Client: My target is the flagellar protein FliT from Methylomonas, possibly just one domain of it, and my binder is a 91-residue minibinder.

Target: MATGPRVDFLAWQERLEQFNAAIKGHITQEDWENLSVLLNDRQAWLEALATMPLAESEKPQAKQFARNVAELDNAFLAQIQQLQAQAKTNQLAFEKGKRALRAYRAG

Starting design: SDDDDDDDDIAEIVMALALSVLVLYAMLAPDGDDDDDDKELLDIFIKSMKRRMKAIRSLMKKSGGKLSPAAKAKLARLERLLREAEARRAQ

How does it sit?

Consultant: The structures are computed, so every effect on binding is a prediction, not a measurement. The binder's first helix lays I10, I13, L17, V23 and L24 along a largely nonpolar target strip running from W32 past L39 and L77 to L46 and A66. Binder S20 hydrogen-bonds to target Q43 and D73. On the second helix, D38 and E40 form salt bridges with target K63 and R67.

Client: I need a binder at least as good as the parent sequence, meaning the best so far. Does L28F/D35Y/K62H clear that bar?

Consultant: No, it is predicted to fall far short. Binder F28 gains contact with target A62, K63 and A66, Y35 loses a faint touch on K63, and H62 removes a like-charge pairing with target K88. These contacts don't explain such a loss.

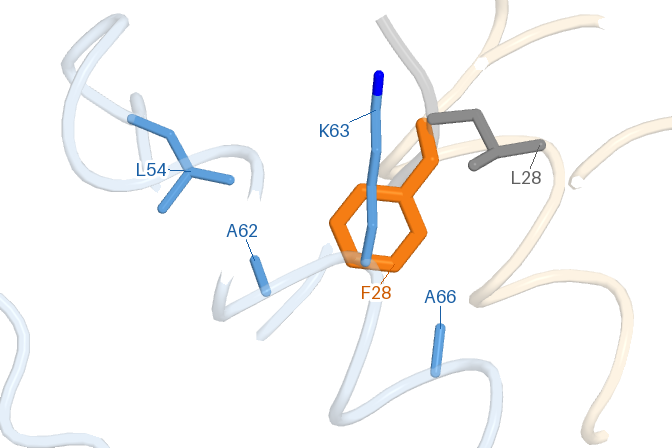
L28F near target A62, K63 and A66, with the old side chain gray, the new one orange and target residues blue. Dashes in these pictures mark polar contacts in a single prediction; a bond that most other predictions lack is treated as absent in the text.

Client: Quick sanity check on M27L/R52E/K62Y: gain, loss, or wash?

Consultant: A large predicted loss. Binder L27 keeps target A50 and adds A66, and Y62 rests against K88. However, E52 loses arginine's hydrogen bond to target N74, a plausible cost, though the changes aren't separated.

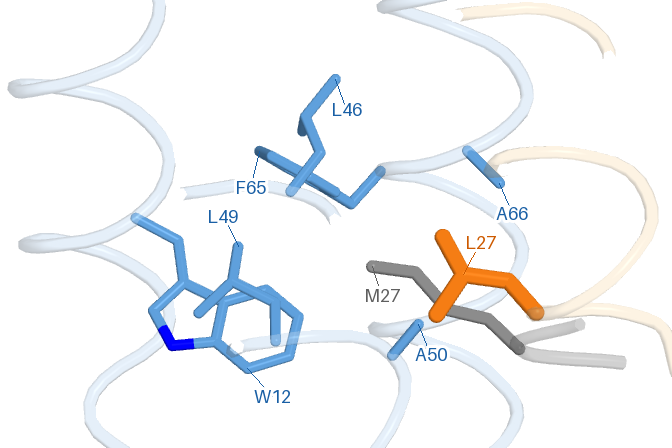
M27L near target L46, A50 and A66.

Client: Briefly: I10L and binding?

Consultant: No appreciable effect is predicted, so the parent sequence stays. Leucine meets target W32 and Q84 just as isoleucine does, suggesting that either hydrophobic shape serves.

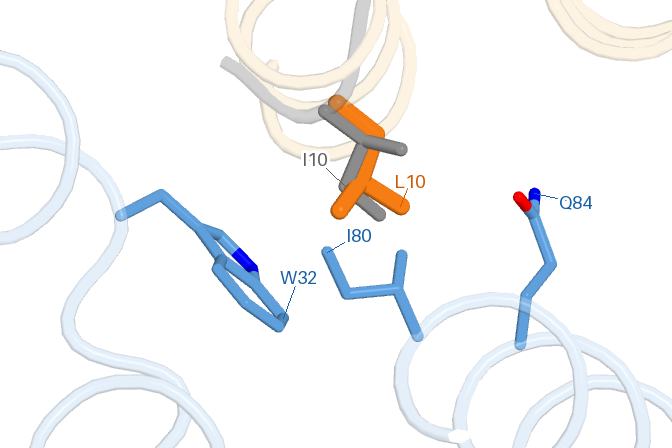
I10L beside target W32, I80 and Q84.

Client: Does V14L/L19E/A29I measure up to the parent sequence?

Consultant: Yes, it matches it in the predictions, without replacing it. Binder L14 loosens contact with target L77, and I29 stays off the interface. E19 keeps the backbone hydrogen bond to target Q43 but brings negative charge near E47. Binder E40 loses its bridge to target R67.

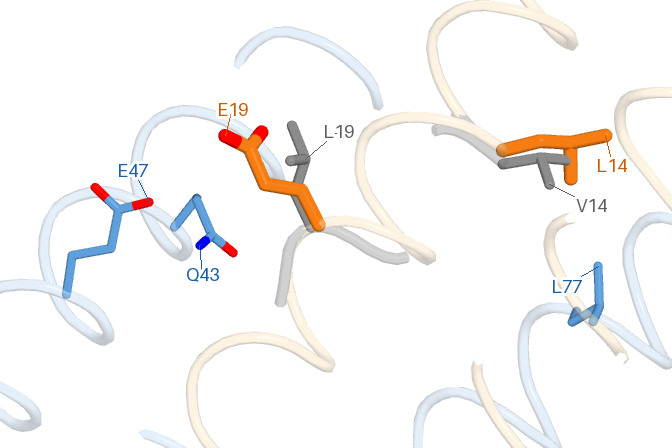
L19E and V14L with target Q43, E47 and L77.

Client: Is D3E a gain, a loss, or a wash?

Consultant: A predicted wash, and it isn't kept. Binder D3 only grazes target Q91, so losing that contact probably costs little.

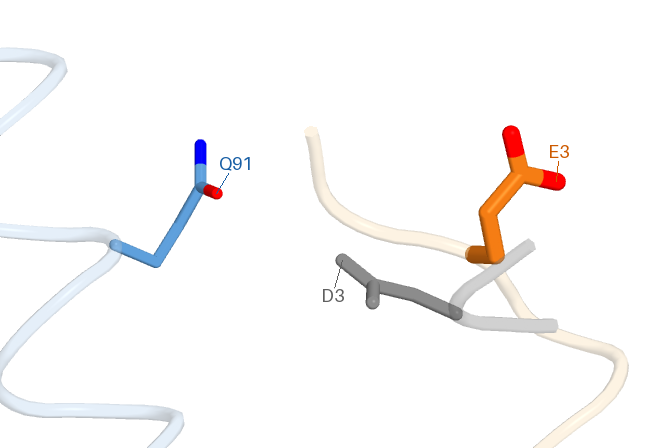
D3E near target Q91.

Client: What does I10T/A16F/S20R do to binding?

Consultant: It is predicted to impair it severely, and the model cannot place the binder reliably. In the parent sequence, I10 meets target W32, A16 meets L39, and S20 bonds to Q43 and D73. Bulky replacements for those small central residues may not fit, but threonine's polarity could also contribute.

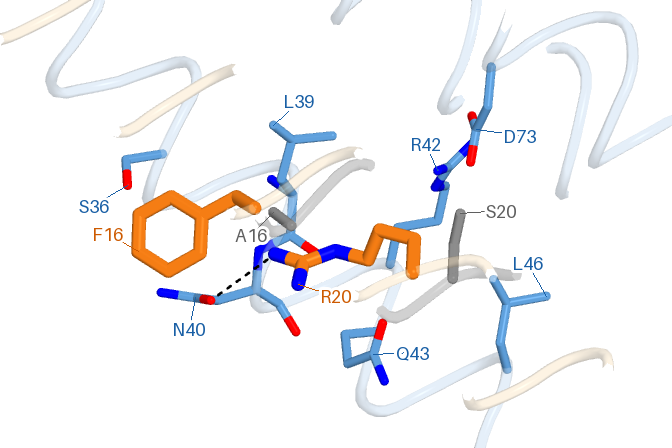
S20R and A16F among target L39, R42, Q43 and D73.

Client: Does L59Q clear the bar?

Consultant: Yes, it is predicted to surpass the parent sequence, and takes its place. On the binder's second helix, a leucine that merely brushes target Q84 becomes a glutamine that hydrogen-bonds to it. Binder K62 also bonds to Q84, and A55 replaces R51 against target L77. Pairing amide with amide likely suits this polar edge.

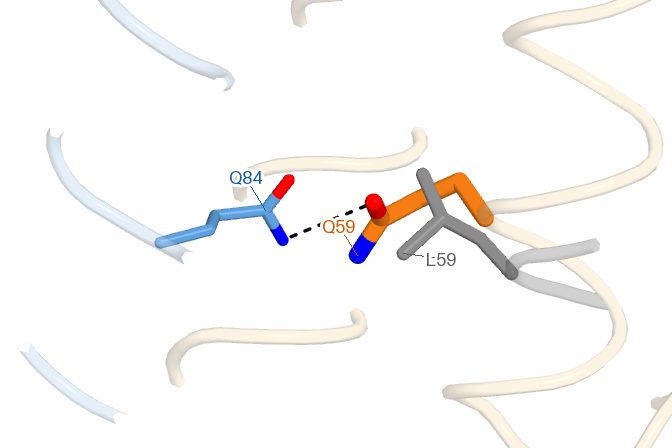
L59Q beside target Q84.

Client: Quick check on D9T/L19E/D35S: gain, loss, or wash?

Consultant: A predicted gain, so all three carry forward. Binder T9 keeps contact with target W32 without aspartate's charge, E19 holds Q43 despite nearby E47, and loop residue S35 gives up a faint touch on K63. The contacts don't single out a cause.

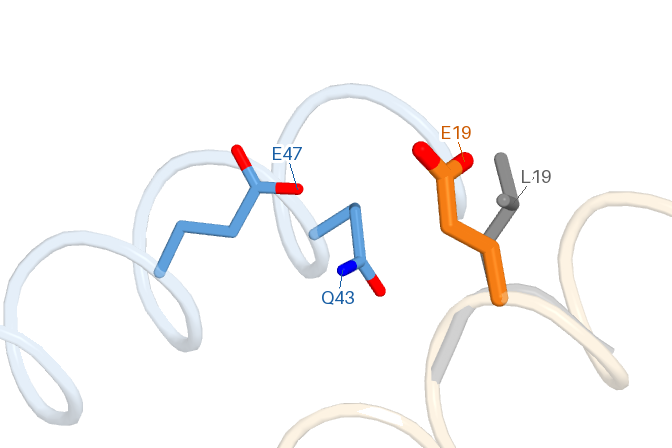
L19E near target Q43 and E47.

Client: Briefly: D6E/M27S/D37G and binding?

Consultant: Strongly impaired, by prediction. Binder E6 adds a hydrogen bond to target W32 but approaches the like-charged E30. S27 largely gives up methionine's contact with target A62 and K63, and G37 loses salt bridges to K63 and R67. Shedding both nonpolar bulk and charge pairing probably hurts.

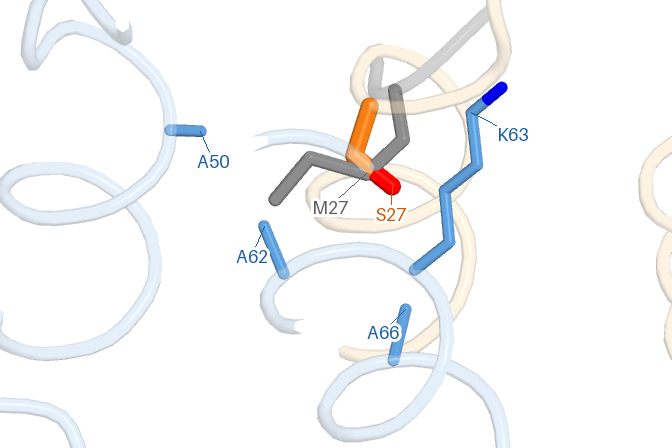
M27S near target A62, K63 and A66.

Client: Is L28V at least as good as the parent sequence?

Consultant: Yes, it is expected to match it, and the parent sequence stays. Neither side chain holds a steady contact with the target here.

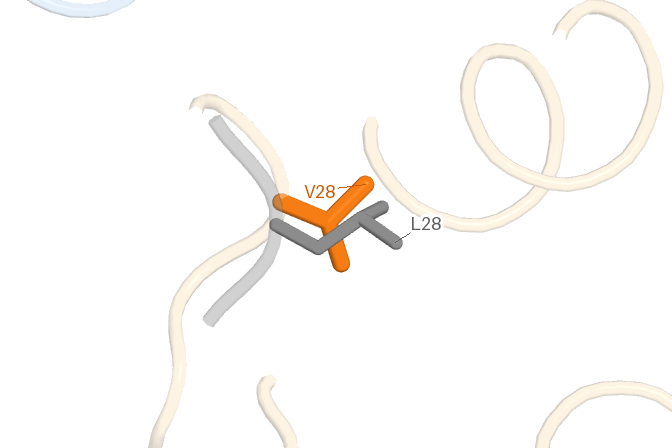
L28V, with no target residue close enough to show.

Client: Gain, loss, or wash for L17Q/L24M/R51Q?

Consultant: A large predicted loss. Binder Q17 only skims target L39, D73 and L77, where leucine sits snugly. M24 shifts from target R67 and A70 toward L46 and V69, and Q51 weakens contact with N74. A polar amide amid the target's leucines is a likely culprit, though not isolated.

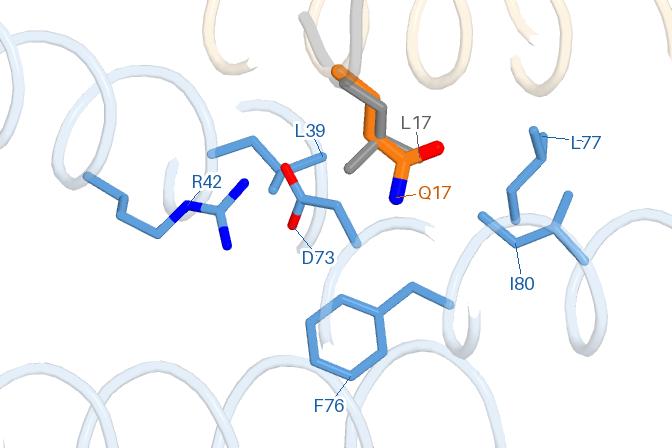
L17Q among target L39, D73, F76 and L77.

Client: And the effect of L17Y/E19Q/V23L on binding?

Consultant: It is predicted to impair it greatly. Binder Y17 keeps target L39 and D73 but loses L77, Q19 loses the backbone bond to Q43, and L23 trades A66 for E47 and A50. With the glutamine result, this suggests position 17 prefers an aliphatic side chain, though both designs carry other changes.

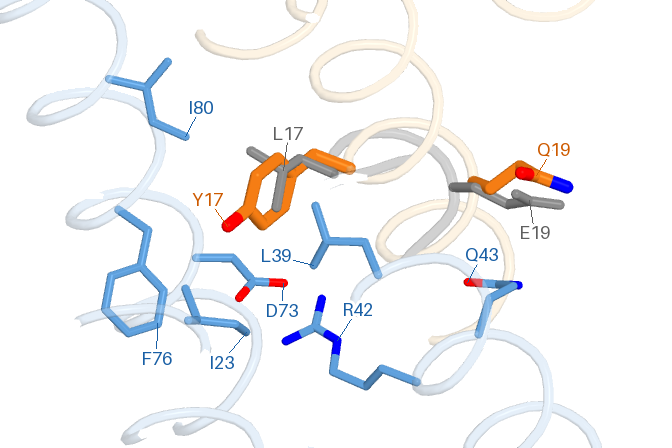
L17Y and E19Q near target L39, Q43 and D73.

Client: Does L24E/D37Q/R51S meet my bar?

Consultant: No, it falls short in the predictions. Binder E24 gains a salt bridge to target R67 but loses A70. Q37 forfeits the bridges to K63 and R67, and S51 leaves N74. The new charge pair apparently cannot repay those losses.

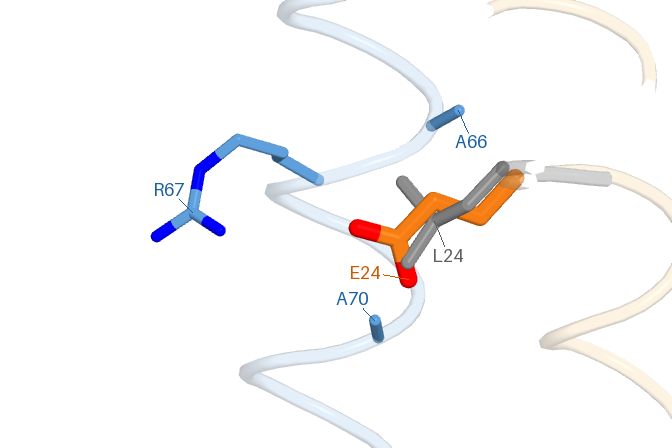
L24E beside target A66, R67 and A70.

Client: Sanity check on L28V/D36P/L41I: gain, loss, or wash?

Consultant: A predicted gain, making this the parent sequence. Binder V28 now touches target K63, I41 keeps K63 and R67, and P36 stays off the target. Elsewhere, binder D7 bonds to target Q84, and S20 swaps D73 for side-chain bonds to R42 and Q43. L28V alone is neutral in the earlier design, so the other changes or the combination may be responsible.

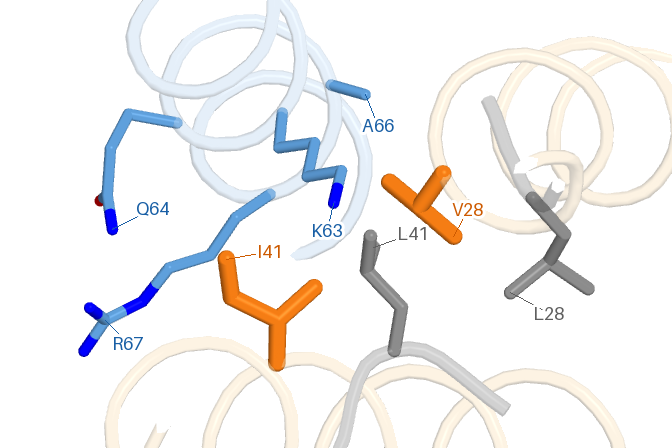
L41I and L28V near target K63, A66 and R67.

Client: Briefly: D3N and binding?

Consultant: No real effect is predicted, and it isn't adopted. Asparagine loosens the contact with target Q91 and grazes A87. As with D3E, this end of the binder seems to matter little.

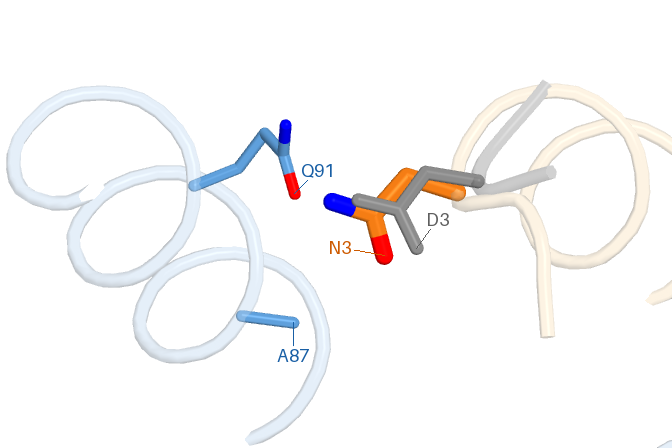
D3N near target A87 and Q91.

Client: Does E12L/L24M/I44R hold up against the parent sequence?

Consultant: No, it is predicted to fall far below it. Binder L12 loses a slight touch on target S36. M24 keeps A66 and finds F65 but abandons L46, V69 and A70, while R44 loses isoleucine's contact with R67 and E71. Poorer nonpolar fit across both binder helices is a reasonable inference.

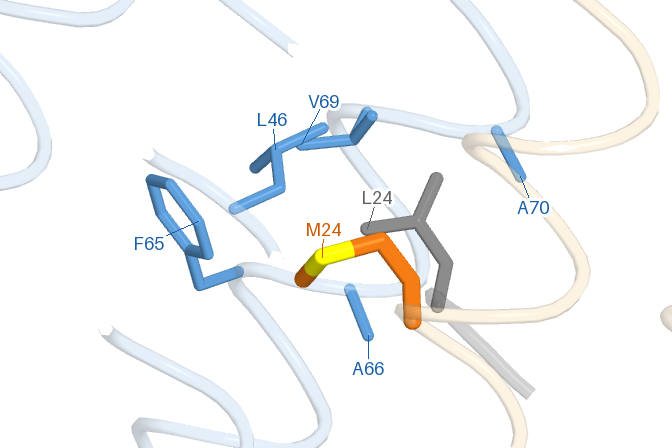
L24M among target L46, F65, A66, V69 and A70.

Client: V23A/D33E/I41L: gain, loss, or wash?

Consultant: A predicted loss. Binder A23 retains target L46 but no longer reaches E47, L41 drops R67, and loop residue E33 loses a marginal touch on K63. Binder S20 also returns to target D73, giving up its side-chain bonds to R42 and Q43. Thinner contact may be the cause.

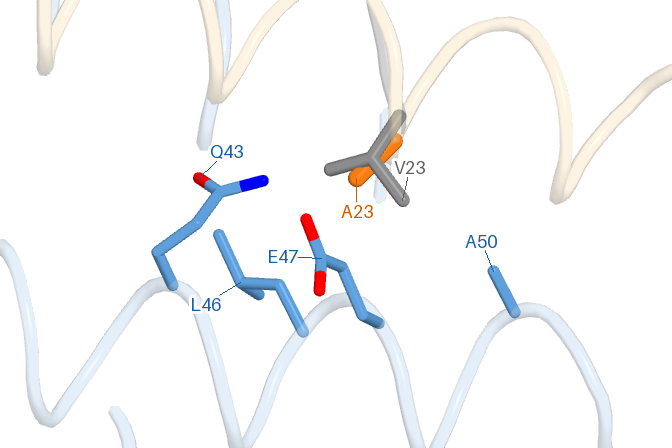
V23A near target L46, E47 and A50.

Client: What about A55M and binding?

Consultant: It is expected to impair it. Methionine keeps target L77 and adds Q81, yet binder S20 again trades its side-chain bonds to R42 and Q43 for D73, and V23 loses target E47. Extra bulk on the second helix may nudge the first out of place.

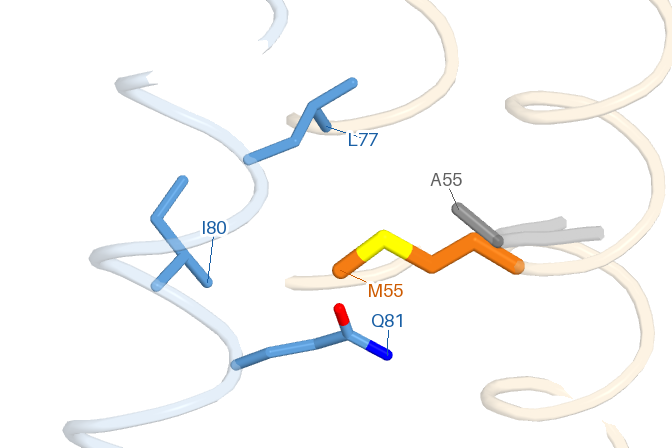
A55M beside target L77, I80 and Q81.

Client: Does V23N/E40D/R52K clear the bar?

Consultant: No, it is predicted to fall short. Binder K52 preserves arginine's contacts with target N74 and L77. But polar N23 leaves target L46, and the shorter D40 loses the bridge to R67. Either could contribute.

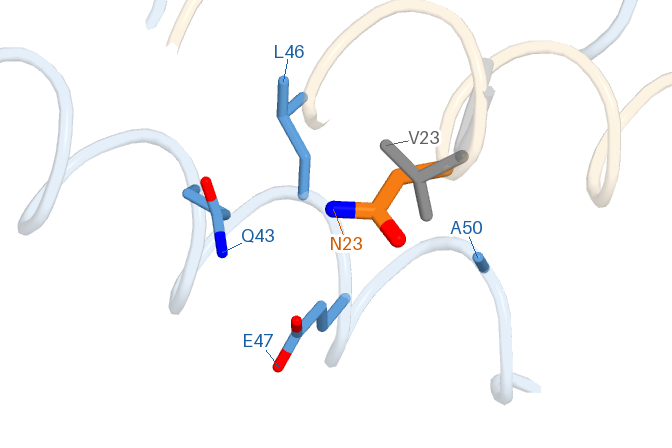
V23N near target Q43, L46 and E47.

Client: Which design comes out best overall?

Consultant: The one combining L59Q, D9T/L19E/D35S and L28V/D36P/L41I. It is predicted to bind far better than the start, with a confidently modeled interface.

Final design: SDDDDDDDTIAEIVMALAESVLVLYAMVAPDGDDSPDDKEILDIFIKSMKRRMKAIRSQMKKSGGKLSPAAKAKLARLERLLREAEARRAQ

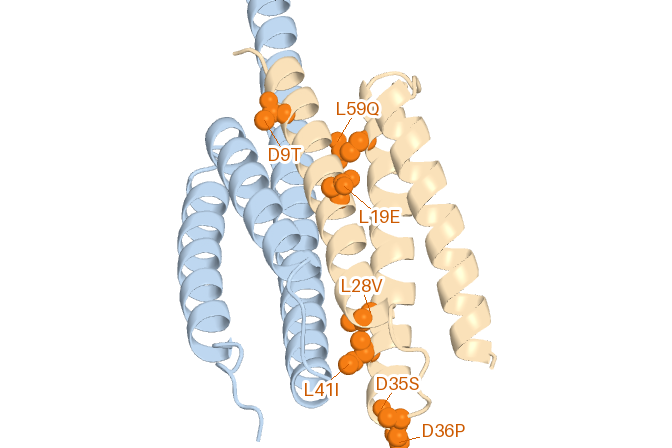
The final complex, with the target pale blue, the binder pale orange and side chains differing from the start as orange spheres.

Client: So what does this target want from a binder?

Consultant: The predictions favor a hydrophobic face on the first helix: isoleucine or leucine at 10 against target W32, I13 against W32, L35 and L39, L17 between L39 and L77, V23 against L46, L24 across A66, V69 and A70, and M27 near W12 and A50. They also favor keeping A16 and S20 small, with the serine bonding to target R42 and Q43.

On the second helix, the favored pattern is I41, I44 and F45 against the target stretch from K63 to E71, acidic residues at 38 and 40 facing K63 and R67, and arginine or perhaps lysine at 52 for N74. The clearest single-change lessons are a small alanine at 55 beside target L77 and glutamine at 59 for target Q84.

The predictions discourage methionine at 55, bulk at 16 and 20, polar replacements at 17, 23, 24 and 27, and removing the acid at 37. Apart from position 55, those warnings come from combined changes, so the blame on any one position is uncertain.